The DUF2489 domain-containing protein poses a problem of mixed chemistry: its largely helical site sets exposed aromatic and aliphatic side chains among acidic ones, so a binder has to cover nonpolar surface without leaving nearby charges unpartnered. The binder examined here is a nanobody. All structures, and the effect of every change, come from computational prediction rather than measurement.

Target sequence: MNHEDYVQSVHGQIVKTAMAMQSGEMSYLLGARKLDALRHEASVKNDDEDFMVFVAIASDTDDFPLGTVREYWDKDALAKLQPEIDAAETWAREHSEHICAKLIRRFS

Starting nanobody: QVQLVESGGGLVQAGGSLRLSCAASGSTSSIQEMGWYRQAPGKQRELVAVIHRGIILRYADSVEGRSTISSDNAKNTVYLQLSSLKPEDTAVYYCNARRIRDSDSGYILDYWGQGTQVTVSS

Co-folded model of the target and the binder:
Amino acid sequence: MNHEDYVQSVHGQIVKTAMAMQSGEMSYLLGARKLDALRHEASVKNDDEDFMVFVAIASDTDDFPLGTVREYWDKDALAKLQPEIDAAETWAREHSEHICAKLIRRFS
Amino acid sequence: QVQLVESGGGLVQAGGSLRLSCAASGSTSSIQEMGWYRQAPGKQRELVAVIHRGIILRYADSVEGRSTISSDNAKNTVYLQLSSLKPEDTAVYYCNARRIRDSDSGYILDYWGQGTQVTVSS
């Protein structure tokens, strides 16, 4: 796969991720981590305005157990942490929900 | 407890500029996010700009390209530079500060200033 084809595949993953966040299939916390990582391979500036919100969300919440790693956490510890995760999800959605639509338009 | 003091509002002609300041004092070490909101008469309060740990998260569409948010972390102060002001920008501008992930108060704790009036005459 040449570089141009790879970059186009990354753009497709960005769109897919943003759509999954909008539909609720993927949390805004997990989505932010994925978009933060994908920006490095998307042929965009390091400080691209449409990605900076996801950089901030990912950095601020990188210690939360999200997705399948939750299976390895103590259930009582996870239950105590869950309200904080839920509040962070609300905060992340508040600041980035509208950017998901921008990403879809930009990279489609 | 955190206190926020806004300054820099006033009367300005359309096309003009203003720089708003918001100084935070008190228990500021856990403040992670600061921002500017505004409320025009008869309207709901709306976001203008937000900065989180030095990263600009958002500008409202209505001020994009005409505003700059910045921070001086040493002074716990956030600034909003407004330019090319329009009568529609007339509002009370409020500073907001947030503690994200506060274990004592439920996870998000908001602090609000009293606001500073910006009036743009045509």
């Amino acid at each position: 796969m040449n570089h141009e084809d790879y970059v186009q595949s990354v753009h497709g993953q960005i769109v897919k991720t943003a759509m999954a966040m909008q539909s609720g299939e993927m949390s805004y916390l997990l989505g932010a981590r994925k978009l933060d990582a994908l920006r490095h391979e998307a042929s965009v500036k390091n400080d691209d305005e449409d990605f900076m919100v996801f950089v901030a969300i990912a950095s601020d919440t990188d210690d939360f157990p999200l997705g399948t790693v939750r299976e390895y956490w103590d259930k009582d510890a996870l239950a105590k942490l869950q309200p904080e995760i839920d509040a962070a999800e609300t905060w992340a959605r508040e600041h980035s929900e509208h950017i998901c639509a921008k990403l879809i338009r930009r990279f489609s | 407890q955190v206190q926020l003091v806004e300054s820099g509002g006033g009367l300005v002609q359309a096309g003009g500029s203003l720089r708003l300041s918001c100084a935070a004092s008190g228990s500021t070490s856990s403040i992670q996010e600061m921002g500017w909101y505004r409320q025009a008469p008869g309207k709901q309060r709306e976001l203008v700009a937000v900065i989180h740990r030095g990263i600009i998260l958002r500008y409202a569409d209505s001020v994009e390209g005409r505003s700059t948010i910045s921070s001086d972390n040493a002074k716990n102060t956030v600034y909003l530079q407004l330019s090319s002001l329009k009568p529609e920008d007339t509002a009370v501008y409020y500073c907001n500060a947030r503690r994200i992930r506060d274990s004592d108060s439920g996870y998000i704790l908001d602090y609000w200033g009293q606001g500073t009036q910006v009036t743009v005459s045509s």

Residues are numbered sequentially along each chain, not by an antibody scheme, and all changes are in the binder. In the starting model, binder Glu33 in CDR1 hydrogen-bonds to target Trp91 and His95. In CDR2, His52 and Arg53 engage target Asp60, while Ile55 and Leu57 cover target Met52, Val53 and Ala56. CDR3 pairs Arg98 with target Glu94, Ile100 with target Trp91, and Arg101 with target Asp63 and Glu84.

The first mutant, p.Arg58Asn/p.Tyr59Leu/p.Ile108Leu, is predicted to bind more tightly than the start and becomes the best design so far. In CDR2, Arg58 contacts target His98 and the Glu94 backbone, whereas Asn58 hydrogen-bonds to target Glu49. Tyr59 has no lasting contact, but Leu59 lies against target Val53 and His95, a patch that plausibly suits its smaller, aliphatic side chain. Framework residues Tyr37 and Leu47 join the interface, and CDR3 Leu108 only grazes target Ala87, on which isoleucine rested. The gain belongs to the changes jointly.

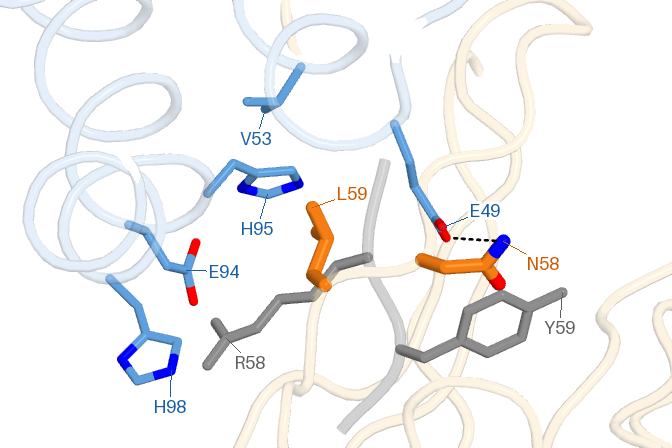
Close-up of p.Arg58Asn/p.Tyr59Leu, with old side chains gray, new ones orange, and target Glu49, Val53, Glu94, His95 and His98 blue. Here and below, any dashes link polar atoms that lie close in one sampled model; a bond that most other predictions lack is treated as absent in the text.

Adding p.Ile56Pro/p.Tyr107Thr gives a mutant predicted to bind more tightly, and both changes are carried forward. Neither position 56 in CDR2 nor 107 in CDR3 holds a steady target contact before or after, so contacts do not explain the gain. Proline may help by restricting the loop's shape.

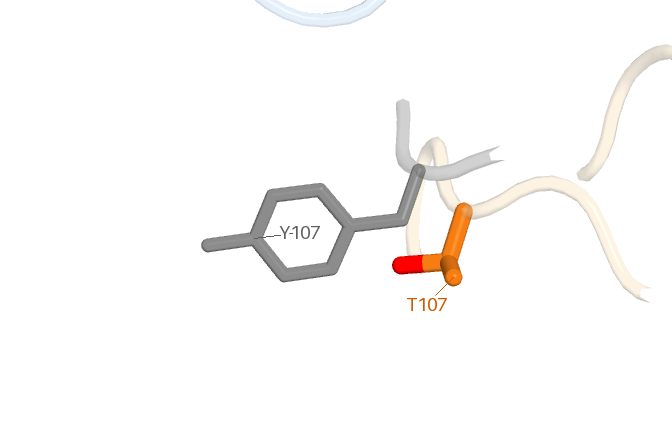
The p.Tyr107Thr change, with no target residue near enough to draw.

The mutant p.His52Trp/p.Arg98Leu is predicted to bind far more weakly than the best design so far, and it has no reliable placement on the target. Binder His52 hydrogen-bonds to target Asp60 and sits against target Trp91, where a larger indole may not fit. Leucine at 98 cannot keep the salt bridge to target Glu94. Either change could be responsible.

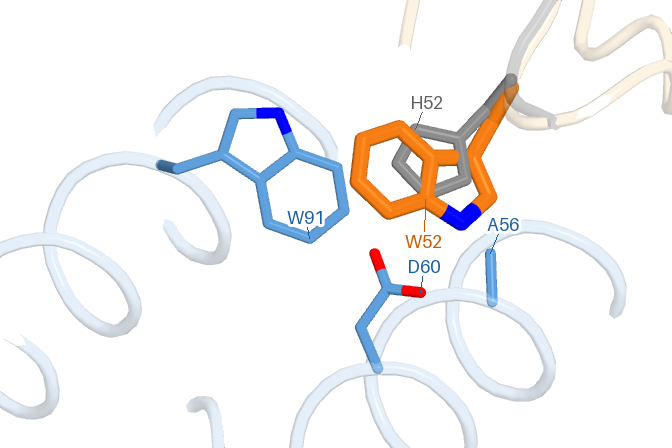
The p.His52Trp change laid onto the earlier design's pose, beside target Ala56, Asp60 and Trp91.

With p.Leu57Gly/p.Leu108Tyr, the nanobody is predicted to bind much more weakly, and its position becomes uncertain. Glycine removes the CDR2 side chain that covers target Met52 and Val53, and it may loosen the loop. Binder Leu108 has no steady contact to lose, although a bulky tyrosine there could bring its own cost.

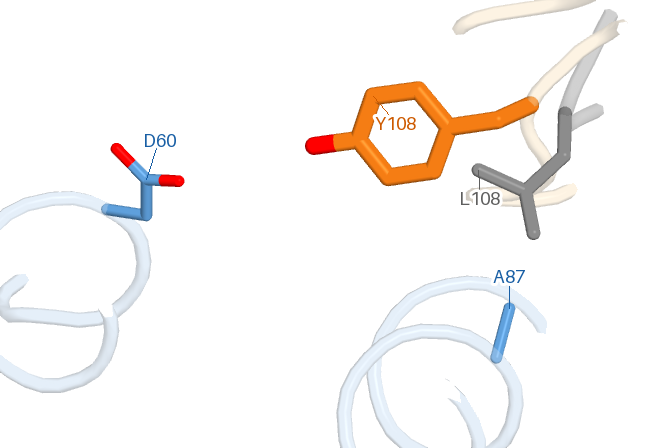
The p.Leu108Tyr change overlaid on the earlier pose, with target Asp60 and Ala87.

Next, p.Asn58Arg/p.Leu59Tyr/p.Arg99Ile is predicted to bind far more weakly. Arg58 regains target His98 and the Glu94 backbone but gives up the bond to target Glu49, and Tyr59 abandons target Val53 and His95. Position 99 in CDR3 makes no steady contact with either side chain. Gains elsewhere, including a salt bridge from binder Asp61 to target Lys102, apparently do not compensate.

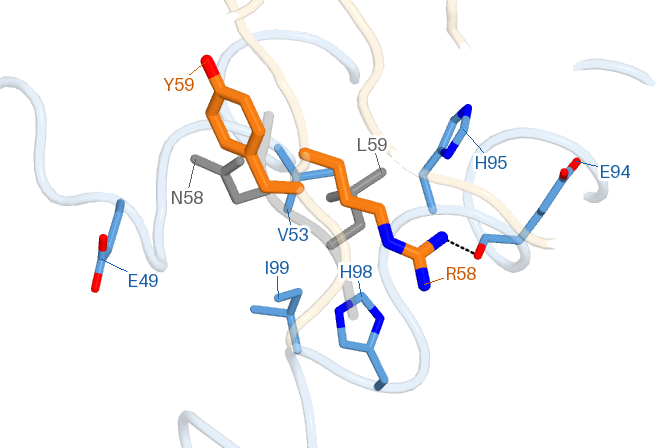
The p.Asn58Arg/p.Leu59Tyr changes among target Glu49, Val53, Glu94, His95 and His98.

The combination p.His52Arg/p.Leu59Met/p.Ile100Leu is predicted to bind much more weakly, with no dependable bound model. Arginine could in principle pair with target Asp60, but it is much longer than the histidine that bonds there. The other changes keep hydrophobic character while altering the shapes that meet target Val53, His95 and Trp91, so poor fit is a possible cause.

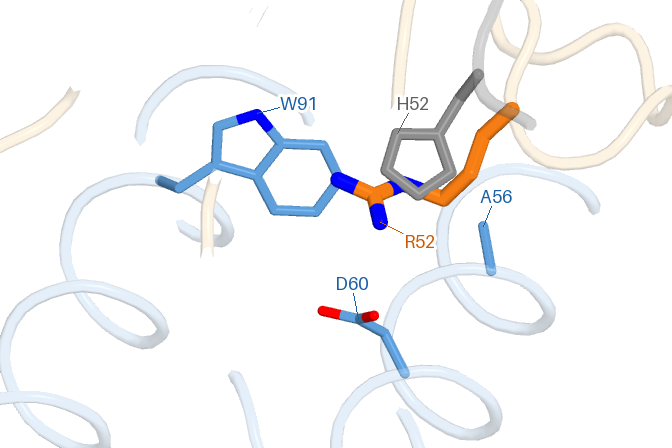
The p.His52Arg change near target Ala56, Asp60 and Trp91.

A mutant carrying p.Glu33Ser/p.Asn58Glu/p.Arg98Tyr is predicted to bind far more weakly. Its orientation is unresolved, leaving only the former contacts as a guide. Serine is probably too short to reach target His95, glutamate at 58 would face the like charge of target Glu49, and tyrosine lacks the positive charge that pairs with target Glu94.

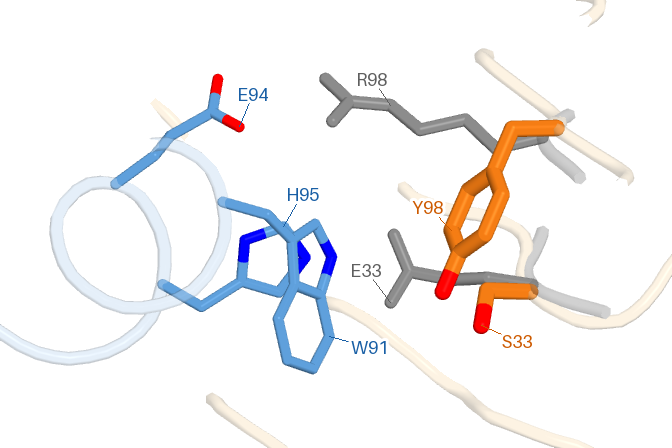
The p.Glu33Ser/p.Arg98Tyr changes placed on the earlier pose, with target Trp91, Glu94 and His95.

When the changes are p.Glu33Gln/p.Leu59Tyr/p.Arg98Glu, the design is predicted to bind much more weakly and cannot be placed with confidence. Charge reversal at binder position 98 would turn attraction to target Glu94 into repulsion. Glutamine could still hydrogen-bond to target His95, but its effect cannot be separated from that reversal or from the loss of binder Leu59.

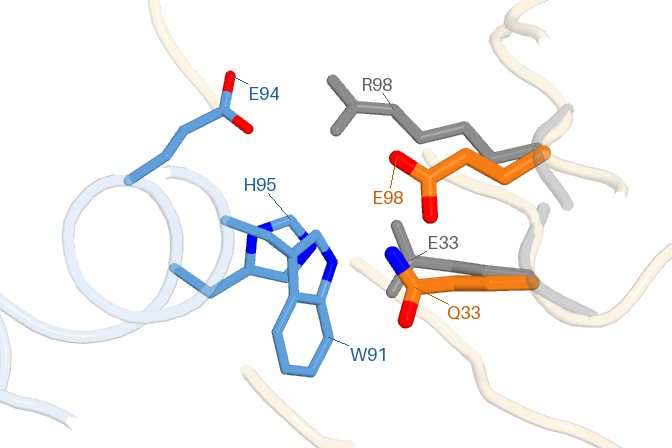
The p.Glu33Gln/p.Arg98Glu changes on the earlier pose, beside target Trp91, Glu94 and His95.

The double reversion p.Asn58Arg/p.Leu59Tyr is predicted to bind far more weakly, so this pair does not need p.Arg99Ile to cause a large loss. Arg58 again turns from target Glu49 to Glu94 and His98, and Tyr59 leaves target Val53 and His95. Binder Leu47 and Leu57 also lose their hold on target His95 and Met52, respectively, which suggests that the pair influences how this whole face seats.

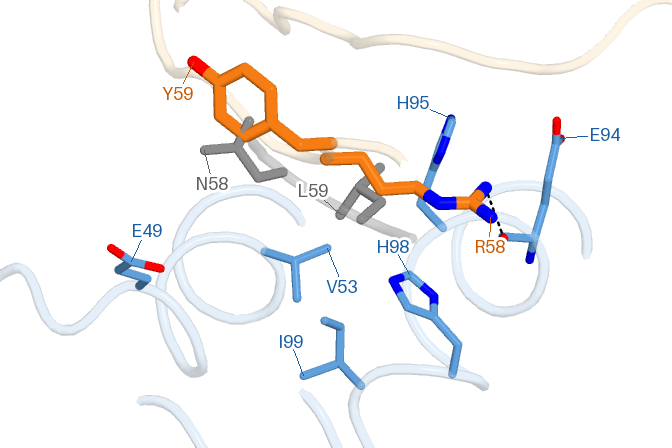
The p.Asn58Arg/p.Leu59Tyr pair with target Glu49, Val53, Glu94, His95, His98 and Ile99.

The CDR2 mutant p.Val50His/p.Leu59Gln is predicted to bind much more weakly, and no trustworthy complex emerges. Binder Val50 only brushes target His95, whereas Leu59 rests on both that ring and target Val53. The replacements bring polar groups to this patch, where burying them without partners is likely to be costly.

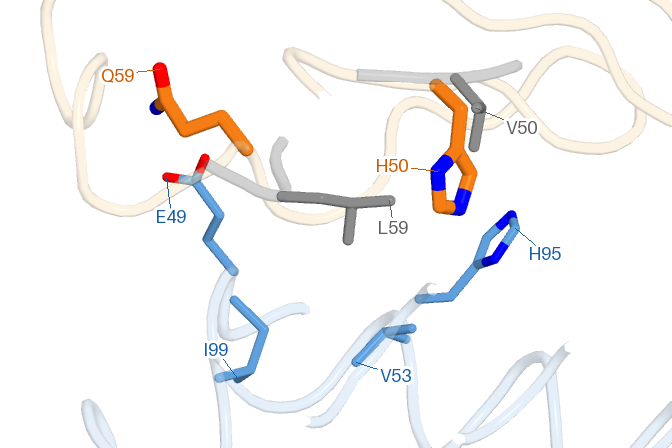
The p.Val50His/p.Leu59Gln changes superimposed on the earlier pose, with target Glu49, Val53, His95 and Ile99.

With p.Asn58Arg/p.Arg99Ser, the binder is predicted to bind more weakly. Position 58 exchanges target Glu49 for His95 and His98, while Ser99, like the arginine it replaces, has no stable contact. Binder Leu59 is retained but loses target Val53, and binder Leu47 and Leu57 lose packing too. The long Arg58 may therefore unseat its hydrophobic neighbours, although the loss is smaller than in the mutants that also restore Tyr59.

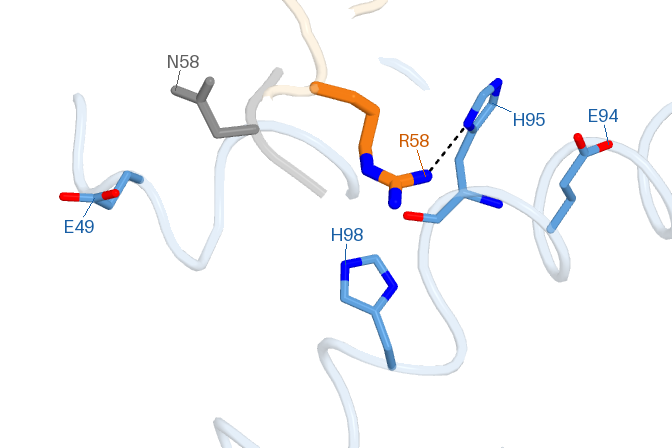
The p.Asn58Arg change beside target Glu49, Glu94, His95 and His98.

The charge-conserving mutant p.Glu33Asp/p.Arg101Lys is predicted to bind far more weakly, without a well-defined binding mode. Binder Arg101 bridges target Asp63 and Glu84, hydrogen-bonds to the target's Asp60 backbone and lies against its Phe64. Lysine lacks the flat guanidinium group that can serve several partners at once, and the shorter Asp33 may miss target His95. Charge alone appears insufficient at one or both positions.

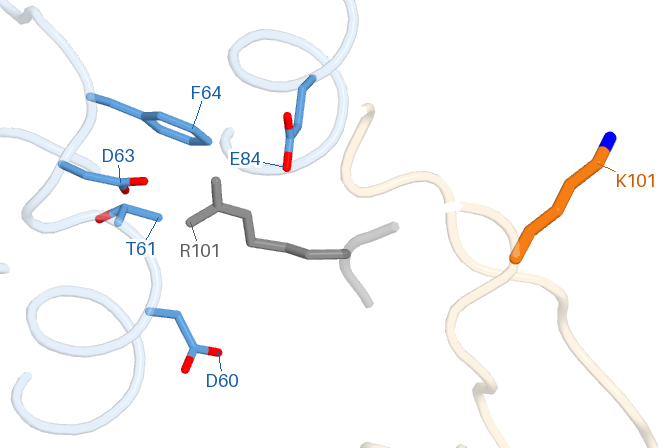
The p.Arg101Lys change laid onto the earlier pose, among target Asp60, Asp63, Phe64 and Glu84.

In CDR3, p.Arg101Val/p.Gly106Lys yields a design predicted to bind much more weakly, whose placement is unreliable. Valine can reproduce none of the polar bonds of the arginine side chain. Binder Gly106 lightly touches target Glu84, so a lysine there might supply a nearby positive charge, but it does not rescue this mutant.

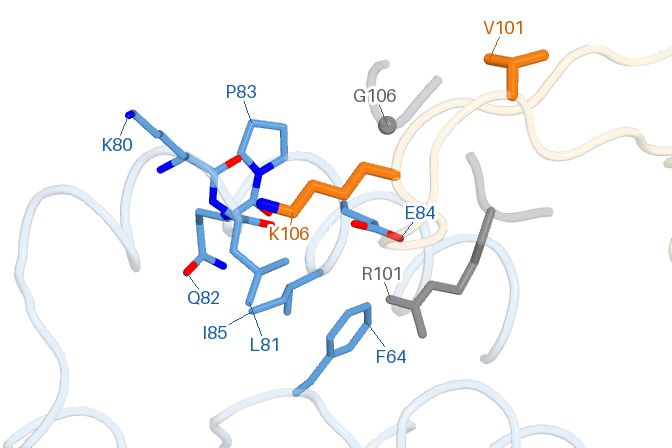
The p.Arg101Val/p.Gly106Lys changes on the earlier pose, with target Phe64 and Lys80 through Ile85.

The mutant p.Leu57Ser/p.Leu59Met/p.Leu108Lys is predicted to bind far more weakly and finds no convincing orientation. Binder Leu57 and Leu59 together cover target Met52, Val53 and His95. A small, polar serine and a flexible methionine probably cover them less well. The role of Lys108, at a position previously without steady contact, is unclear.

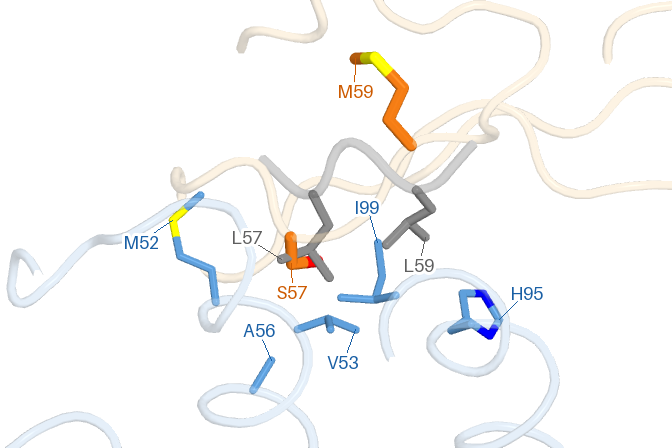
The p.Leu57Ser/p.Leu59Met changes near target Met52, Val53, Ala56 and His95.

Carrying p.Glu33Ala/p.Arg101Ile, the nanobody is predicted to bind much more weakly, and its contacts cannot be modelled reliably. Alanine cannot hydrogen-bond to target His95 as glutamate does, and isoleucine offers no charge to target Asp63 and Glu84. Lysine, valine and isoleucine at binder position 101 all accompany large losses, which points to a need for arginine, though none is tested alone.

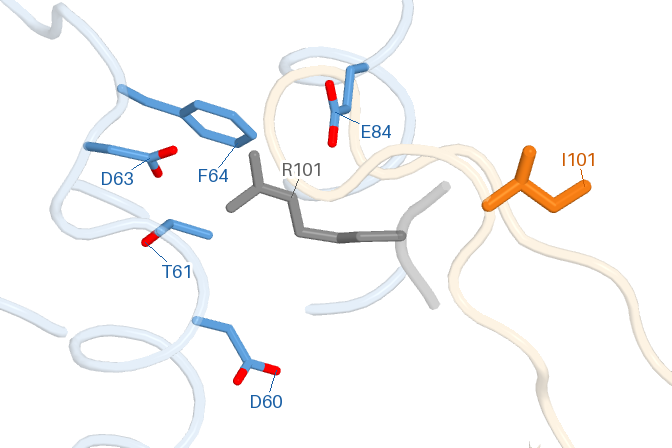
The p.Arg101Ile change overlaid on the earlier pose, with target Asp60, Asp63, Phe64 and Glu84.

The aliphatic changes p.Leu59Ala/p.Ile100Leu give a mutant predicted to bind far more weakly. Ala59 no longer reaches target Val53 or His95 and merely skims target His98, while Leu100 loses target Trp91. The adjacent binder Arg101 also releases target Asp63 and the Asp60 backbone. Isoleucine's branching close to the backbone may thus help both to meet the indole and to position that arginine.

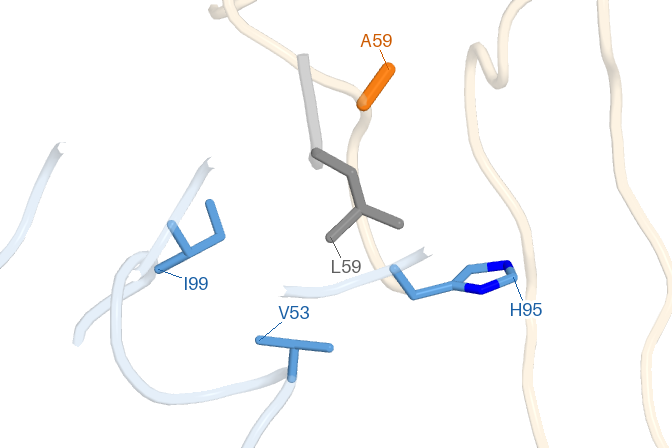
The p.Leu59Ala change beside target Val53, His95 and Ile99.

The mutant p.Arg99Ser/p.Asp102Tyr is predicted to bind far more tightly and becomes the best design so far. In CDR3, Asp102 makes only marginal contact with target Glu84, whereas Tyr102 lies against it and hydrogen-bonds to it through the binder backbone. Replacing a carboxylate near an acidic residue with a neutral ring plausibly relieves repulsion and adds packing. The gain comes despite loss of the bond between binder Asn58 and target Glu49. Ser99 has no steady contact, but an indirect contribution remains possible.

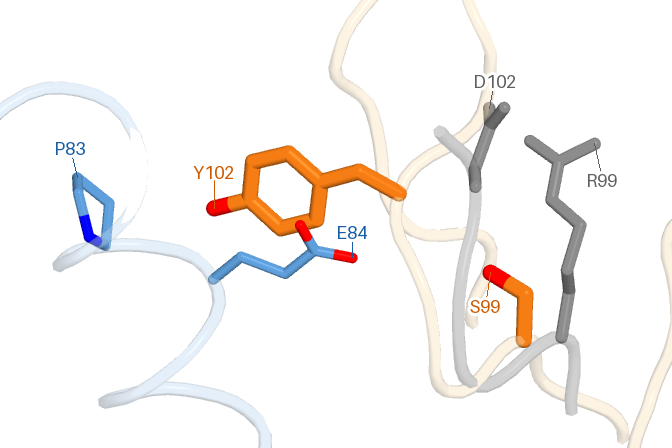
The p.Arg99Ser/p.Asp102Tyr changes with target Pro83 and Glu84.

Against this new reference, p.Leu59Val/p.Tyr102Asn is predicted to bind much more weakly. Val59 keeps target His95 and gains target His98, but no longer reaches target Val53. Asn102 preserves the backbone hydrogen bond to target Glu84 without the ring's packing, and binder Asp61 loses a salt bridge to target Arg105. Reduced side-chain coverage at either changed position could explain the result.

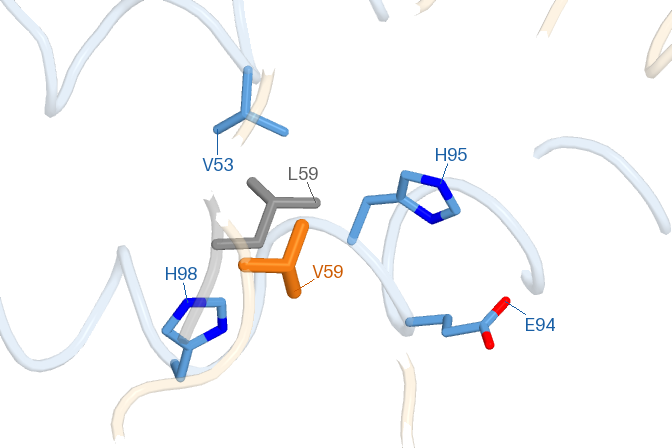
The p.Leu59Val change among target Val53, Glu94, His95 and His98.

With p.Arg53Lys/p.Leu59Phe/p.Ile100His, the design is predicted to bind far more weakly, and its bound geometry is uncertain. Lysine keeps the charge but may not match the way binder Arg53 both pairs with and lies against target Asp60. Phenylalanine may be too bulky for target Val53 and His95, and histidine puts a polar ring where isoleucine meets target Trp91.

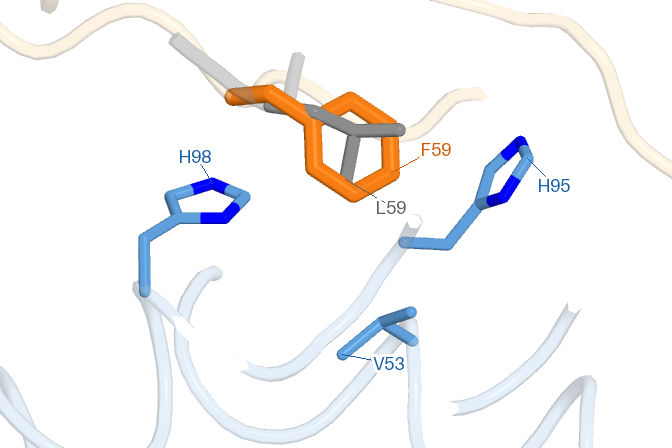
The p.Leu59Phe change near target Val53, His95 and His98.

The best design overall carries p.Ile56Pro/p.Arg58Asn/p.Tyr59Leu/p.Arg99Ser/p.Asp102Tyr/p.Tyr107Thr/p.Ile108Leu. It is predicted to bind far more tightly than the starting nanobody, through a confidently modelled interface.

Final sequence: QVQLVESGGGLVQAGGSLRLSCAASGSTSSIQEMGWYRQAPGKQRELVAVIHRGIPLNLADSVEGRSTISSDNAKNTVYLQLSSLKPEDTAVYYCNARSIRYSDSGTLLDYWGQGTQVTVSS

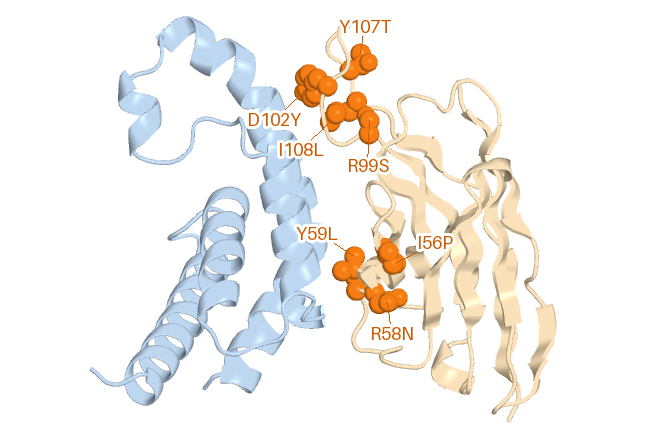
The whole final complex, with the target pale blue, the binder pale orange, and side chains that differ from the start as orange spheres.

For this target, the predictions favor closely fitted aliphatic side chains on the exposed helical surface: binder Leu57 and Leu59 over target Met52, Val53 and His95, and binder Ile100 on target Trp91. Every mutant that replaces Leu59, whether with a smaller, aromatic, polar or more flexible residue, is predicted to bind far more weakly. Beside it, a compact asparagine at 58 is favored over arginine.

The acidic residues are best matched by binder His52 and Arg53 at target Asp60, binder Arg98 at target Glu94, and binder Arg101 between target Asp63 and Glu84, with a neutral aromatic at binder position 102. Binder Glu33 supplies hydrogen bonds to target Trp91 and His95. The framework extends the interface, with Tyr37 and Leu47 at target Glu94 and His95, and Asp61 and Glu64 paired with target Arg105 and Lys102.

Because every mutant combines changes, these preferences for individual positions remain inferences. Within that limit, the predictions argue against placing carboxylates beside the target's acids, shrinking the hydrophobic contacts or making them polar, and assuming that a residue of similar charge or size will fit equally well.